Shaping a minibinder for a Treponema RelE/ParE toxin

Our target is a RelE/ParE family toxin from a type II toxin-antitoxin system of Treponema, possibly just one domain of the protein.

Here is its sequence: MEVEKKIHADFFKTEQNNEPVRDFLKALSPEDKKSVGADIMAVEMSWPIGYPMVRKLDTDLWEVRTGISDKRIGRIMFTVSGNTMILLDLFDNCVVE

And here is the starting binder, 84 residues long: SIRELINEGRRLLNEAISEIPSASEEELESISSEIESLIEEAFEEAEEEGEEDEDLLFDLEWLQYRLEGFNKKMWKKIKKYNAQ

Modelled complex:
Amino acid sequence: MEVEKKIHADFFKTEQNNEPVRDFLKALSPEDKKSVGADIMAVEMSWPIGYPMVRKLDTDLWEVRTGISDKRIGRIMFTVSGNTMILLDLFDNCVVE
Amino acid sequence: SIRELINEGRRLLNEAISEIPSASEEELESISSEIESLIEEAFEEAEEEGEEDEDLLFDLEWLQYRLEGFNKKMWKKIKKYNAQ
């Protein structure tokens, strides 16, 4: 196995000072924030990592899957620049429905 | 200041993650304890000051949850994996 390059998550900030992932997370319950934080930390500590936690979507684009309460799956899009895991955007989907 | 405590905690946590391959268990636990102390001090200062800046409070809360993920002993699993 190749030597792992560790990365550190940070929130994407647009030129208009919007931070889509950060703003979404601020609205979550403490329990959901904690769960998402643990999943992101797992990616930071284990990078590079793939299925089932991380899926590569395109060149320099990945998705980490994290559980949110009420049968929802958070999908956080990120890219890696240097040692930074830049959290670009987030979508939640109902897995069962 | 609260922001300075958060920034130092973030720096130490990022350093701890990057040092997992080479650092001893004792070193990682020491860094974790230092970060816990910074977070505790920041929450204490926020309470005393009646801090209401939601962005600042979220950043502090987020740092705490990141550290909790690290403290779940995941670094031990990664060190064990890398040693194989």

The site centres on a helical face of the toxin, where F11, L25, I40, M41 and M45 offer nonpolar surface, with the charged R22, K26, K33, K34 and E44 around them. Beside it runs the toxin's N-terminal loop and strand. The binder meets this site with its first helix, the loop that follows, and its third helix. Every structure and binding outcome we discuss comes from computer prediction, and none has been measured.

In each step we mutate the current lead, initially the starting binder, and compare the two. Mutations always refer to the binder.

We begin with P21N, in the loop after the first helix, where the proline has no steady contact with the toxin. Predicted affinity holds level. The asparagine lies against the toxin's E2, while binder R3 comes near the like-charged toxin R22. A new contact need not bring a net gain, and we keep the starting design.

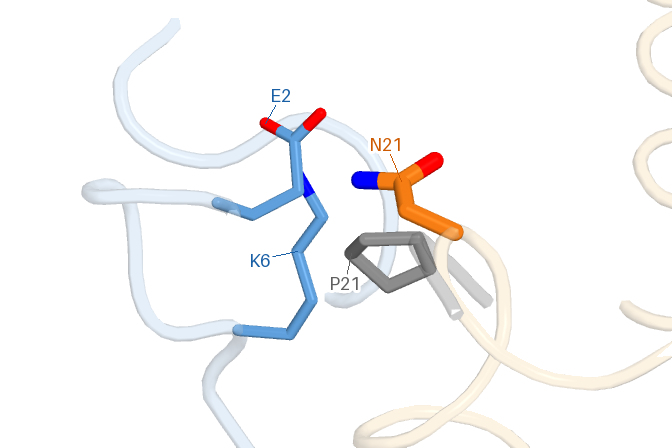
P21N near toxin E2 and K6, with the old side chain in gray, the new one in orange and target residues in blue. These views use one predicted model apiece and draw its polar contacts as dashes; some don't hold up in repeat predictions, and the text doesn't count them.

Step two is E19D, shortening a first-helix glutamate that makes no lasting contact. Predicted affinity falls. The aspartate makes none either, so the contacts do not explain the loss, and we drop the mutation.

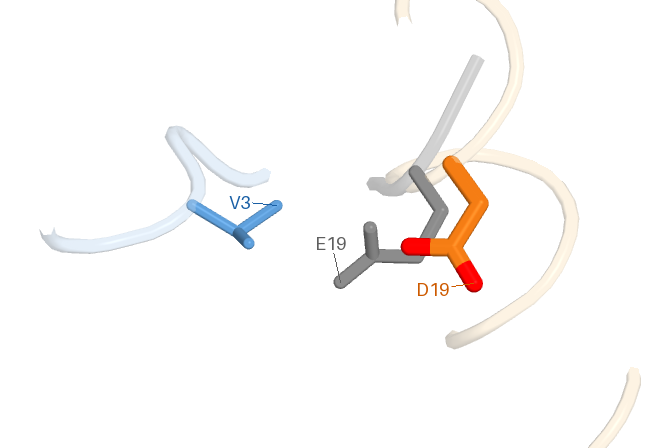
E19D, shown with toxin V3.

Now consider W62Q/I78Y, both in the third helix. W62 sits against toxin F11, L25, V36, G37 and I40, and I78 against M45. Predicted affinity falls sharply, and the binder can no longer be placed with confidence. A small, polar glutamine probably cannot fill the nonpolar patch that tryptophan covers, though the tyrosine may share the blame. The lead stands.

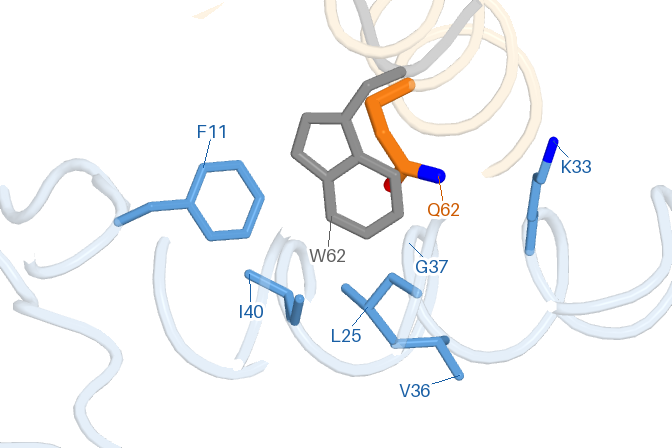
W62Q among toxin F11, L25, K33, V36, G37 and I40.

Step four, K73I, replaces a third-helix lysine that has no steady partner on the toxin. Here predicted affinity rises. The isoleucine nestles against toxin M41, A42 and M45, a greasy surface that likely suits a branched hydrocarbon better than a charged side chain. This becomes the current lead.

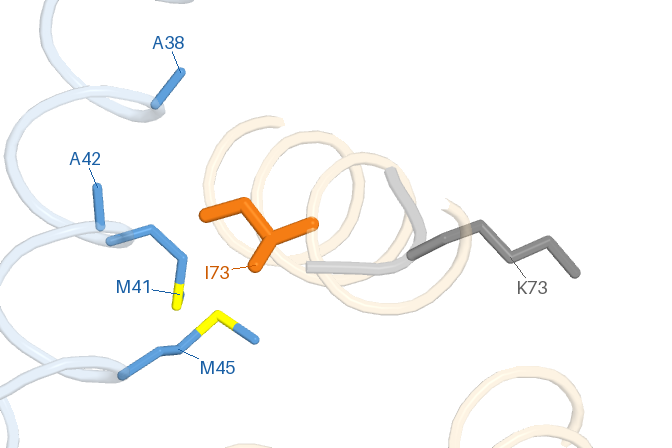
K73I beside toxin A38, M41, A42 and M45.

Next comes P21N/Y65F. In this lead P21 grazes toxin E4 and K6, and Y65, in the third helix, rests on toxin K33 and K34. There is no real change in predicted affinity. N21 only brushes K6, F65 keeps both lysines and adds toxin P30, and binder R10 forms a salt bridge with toxin D10. The ring seems to do its job without the hydroxyl. Neither mutation is kept.

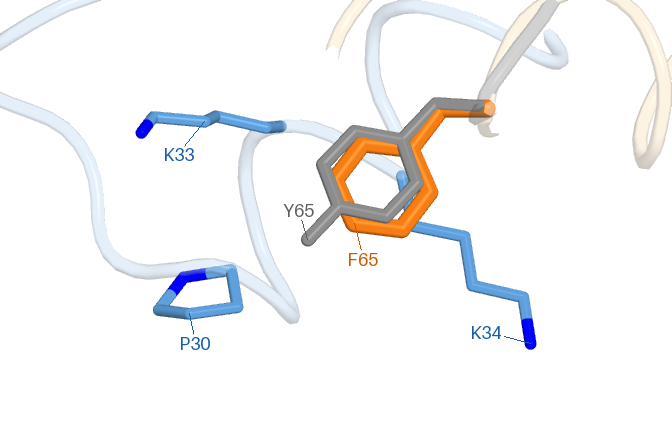
Y65F with toxin P30, K33 and K34.

Step six is E51A/Y65F, pairing that same tyrosine on the toxin's lysines with a loop glutamate that has no regular contact. Predicted affinity again stays put. A51 remains out of contact, and F65 once more lies on P30, K33 and K34. Either aromatic ring can apparently cover the hydrocarbon stems of those lysines, and the lead is unchanged.

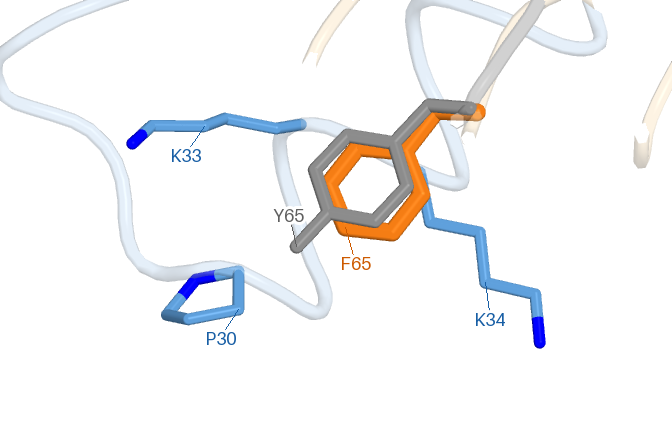
Y65F, from the E51A/Y65F variant, against toxin P30, K33 and K34.

Step seven is I17Y/D55H/F70L. I17, in the first helix, touches toxin K6, H8, M41, E44 and M45. In the third helix, D55 makes salt bridges with toxin R22 and K26 and a backbone hydrogen bond with R22, while F70 covers M41 and M45. The result is a steep fall in predicted affinity, with no reliable bound arrangement. Tyrosine may crowd its space, histidine gives up the negative charge, and leucine offers less surface. We cannot separate these effects, and we discard all three.

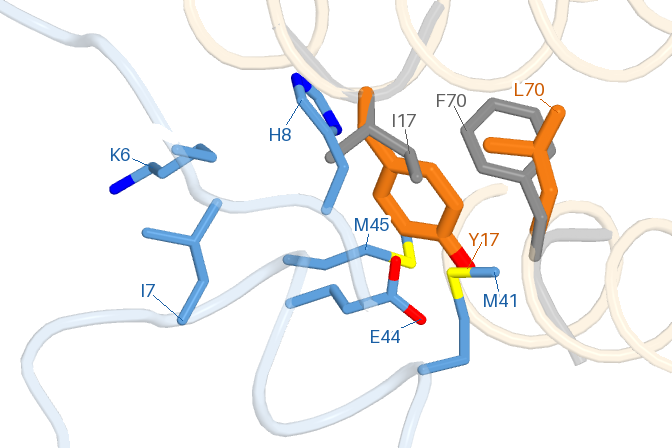
I17Y and F70L overlaid on the earlier design's pose, with toxin K6, I7, H8, M41, E44 and M45.

That brings us to S18V/P21N/E52K. S18, in the first helix, hydrogen bonds to toxin H8, P21 skims E4 and K6, and the loop residue E52 has no steady contact. Predicted affinity rises substantially. V18 packs against toxin K5 and N83, and its backbone hydrogen bonds with that of K6. N21 rests on toxin V3 and hydrogen bonds to the E4 backbone, while K52 stays out of contact.

The neighbours adjust too. Binder N14 now hydrogen bonds to H8, E19 pairs with K5, and I20 meets K6, although binder I17, W62 and I73 lose touch with M45, V36 and A42 respectively. The likely gain is a closer grip on the toxin's N-terminal loop. P21N made no difference earlier, but no single mutation can claim the credit, and all three enter the current lead.

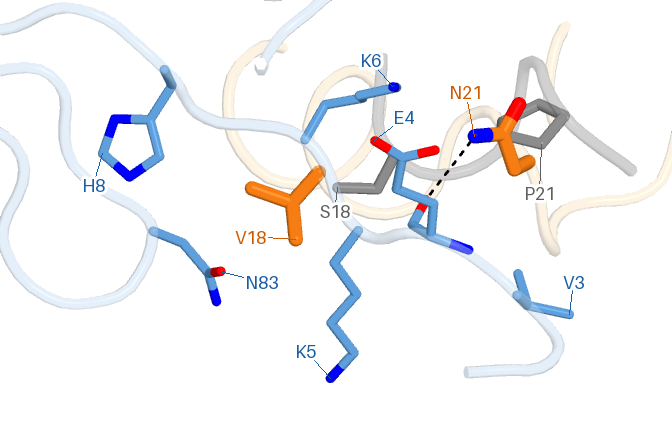
S18V and P21N alongside toxin V3, E4, K5, K6, H8 and N83.

Step nine is F58M. This third-helix phenylalanine sits among toxin R22, L25, K26 and K33. Predicted affinity falls a long way, and the model finds no convincing placement for the binder. Methionine is also hydrophobic, so the inference is that this spot needs the broad, rigid shape of the ring. F58 stays.

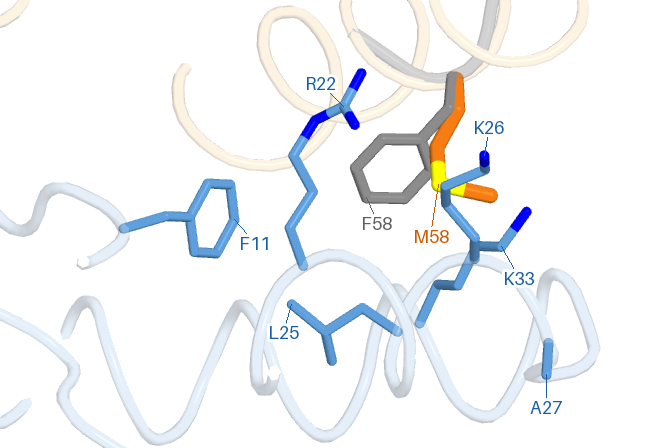
F58M superimposed on the earlier design's pose, with toxin F11, R22, L25, K26, A27 and K33.

What about I17K/Y65D? I17 now contacts toxin H8, M41 and E44, and Y65 still lies on K33 and K34. Predicted affinity falls. Yet K17 forms a salt bridge with E44, hydrogen bonds to H8 and the I7 backbone, and touches M41 and M45, while D65 pairs with K33. Meanwhile binder V18 loses its hold on K5, K6 and N83. The new charge pairs may not repay that loss and the cost of pulling charges out of water. We keep neither mutation.

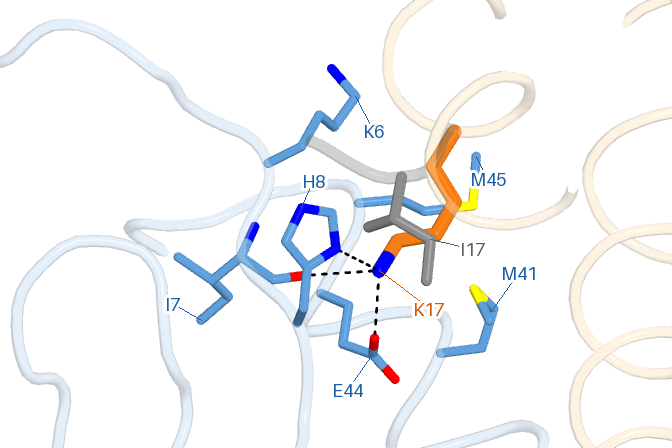
I17K with toxin K6, I7, H8, M41, E44 and M45.

Step eleven is V18S/E19K/I73K. V18 engages toxin K5, K6 and N83, E19 pairs with K5, and I73 lies on M41 and M45. We see a large fall in predicted affinity. S18 returns to H8, K19 has no steady partner, and binder N21 loses its bond to the E4 backbone. K73 touches A42 and M45 but misses M41. Probably both the loop grip and the nonpolar packing suffer, so the lead remains.

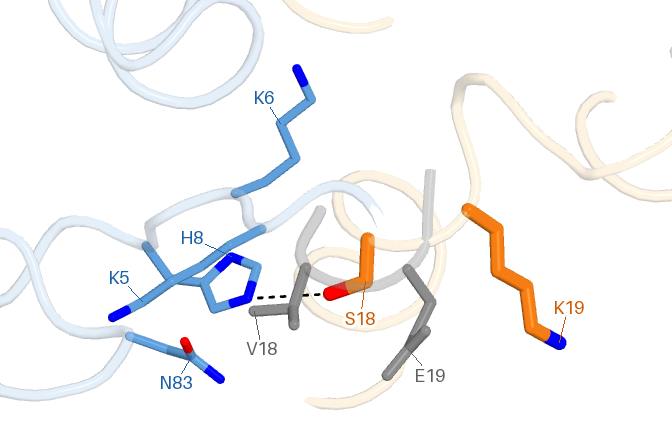
V18S and E19K near toxin K5, K6, H8 and N83.

With I17V/I20V we trim two isoleucines, I17 on toxin H8, M41 and E44, and the loop residue I20 on K6 and M45. Predicted affinity is essentially unchanged. The valines give up H8 and K6 but keep the methionine contacts, while binder W62 and I73 regain V36 and A42. Slightly smaller nonpolar side chains seem tolerable here, but they are not carried forward.

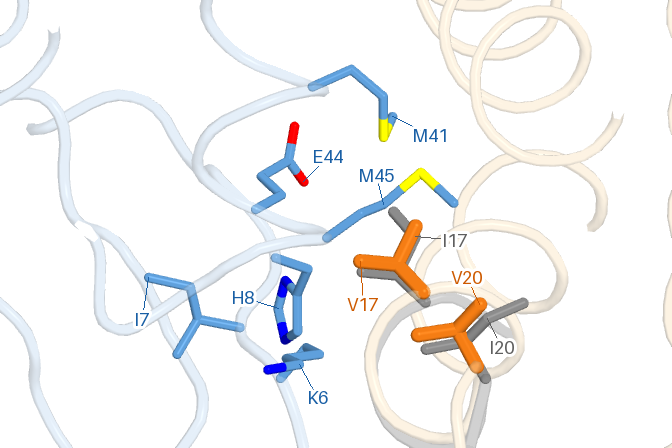
I17V and I20V with toxin K6, I7, H8, M41, E44 and M45.

Step thirteen, V18M/I73M, changes the valine at toxin K5, K6 and N83 and the isoleucine on M41 and M45. Predicted affinity falls. M18 merely grazes K6 and N83, and binder N14, E19 and N21 lose their polar links to H8, K5 and E4. M73 touches A42 and M45, leaving M41. Compact, branched side chains may fit better than long, flexible ones, though we cannot say which position matters more. Both mutations are dropped.

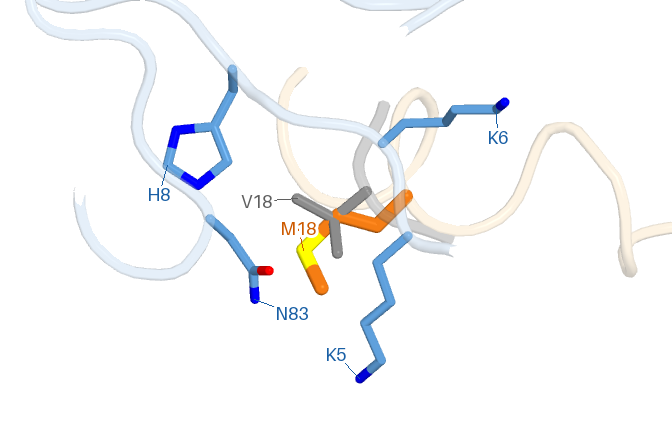
V18M beside toxin K5, K6, H8 and N83.

Then we have G69A/K77Q, in the third helix. G69 only just reaches toxin M41, and K77 has no steady contact. Predicted affinity rises. A69 packs on M41, Q77 lightly touches M45, and binder I73 recovers A42. The added methyl group plausibly fills a small gap, and alanine favors a helix more than glycine does, though the glutamine may also contribute. The pair joins the current lead.

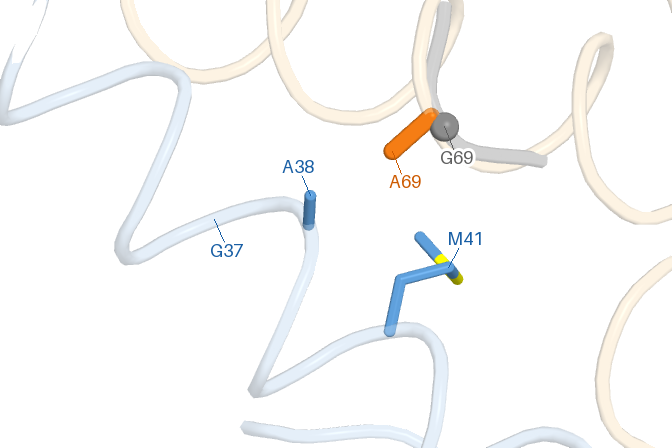
G69A next to toxin G37, A38 and M41.

Step fifteen revisits E19D, now that the glutamate forms a salt bridge with toxin K5. This time predicted affinity holds steady. Aspartate keeps the bridge, so either acid seems to serve, and we retain E19. Notice that the same mutation fared differently in the starting design, so context matters.

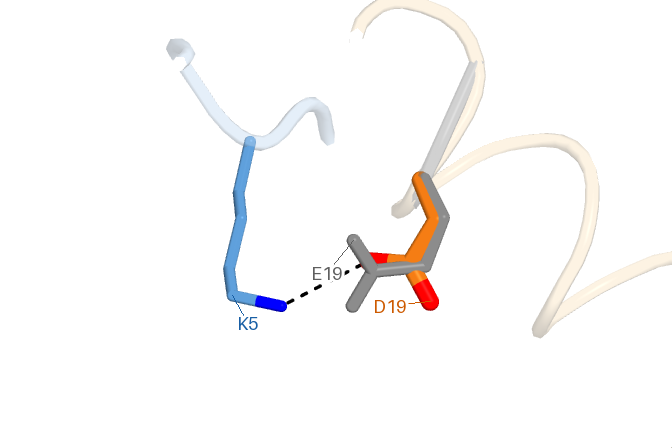
E19D with toxin K5.

Step sixteen is E19D/E26K, changing that partner of K5 together with a second-helix glutamate that has no steady target contact. Predicted affinity scarcely moves. D19 still pairs with K5, binder Y65 picks up toxin P30, and K26 of the binder stays away from the interface, which probably explains why reversing its charge matters so little. The lead is kept.

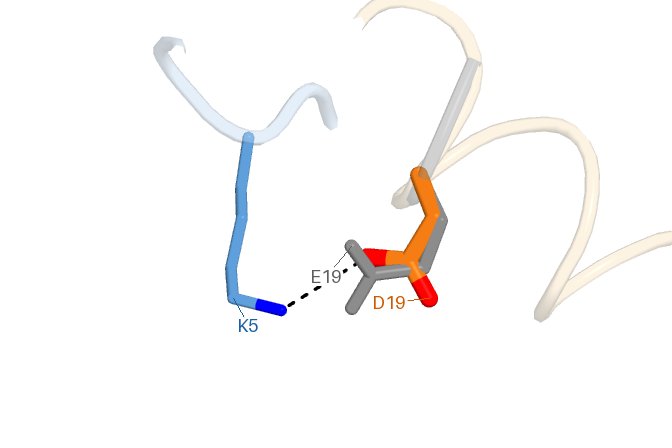
E19D, from the E19D/E26K variant, facing toxin K5.

The best design overall is therefore the one from step fourteen, carrying S18V/P21N/E52K/G69A/K73I/K77Q. Its interface is modelled with confidence, and its predicted affinity is far above that of the start.

Its sequence is: SIRELINEGRRLLNEAIVEINSASEEELESISSEIESLIEEAFEEAEEEGEKDEDLLFDLEWLQYRLEAFNKIMWKQIKKYNAQ

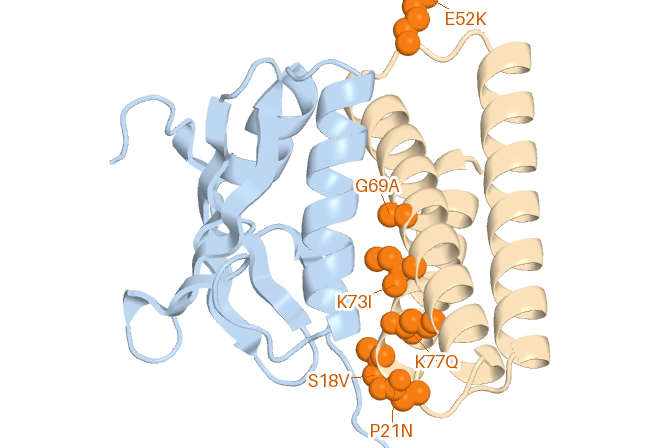
The final complex, with the target in pale blue, the binder in pale orange and side chains that differ from the start as orange spheres.

So what does this toxin want from a binder? The predictions favor an aromatic core, with F58 and W62 over toxin F11 and L25, and tyrosine or phenylalanine at binder position 65 across toxin K33 and K34. Around toxin M41 and M45 they favor nonpolar side chains: A69, F70, I73, and isoleucine or valine at 17 and 20. Along the toxin's N-terminal loop they favor V18 and N21 together, with an acid at 19 facing K5. At the rim, the modelled interface matches charges, with binder D55, D59 and E61 facing toxin R22, K26 and K33, and binder R10 and R66 facing toxin D10 and E44.

The predictions argue against giving up the ring at 58. With less certainty, since these mutations came in groups, they also disfavor a small polar residue at 62, a bulky ring at 17, losing the acid at 55, methionine at 18 and 73, and trading nonpolar packing for charge pairs at 17 and 65.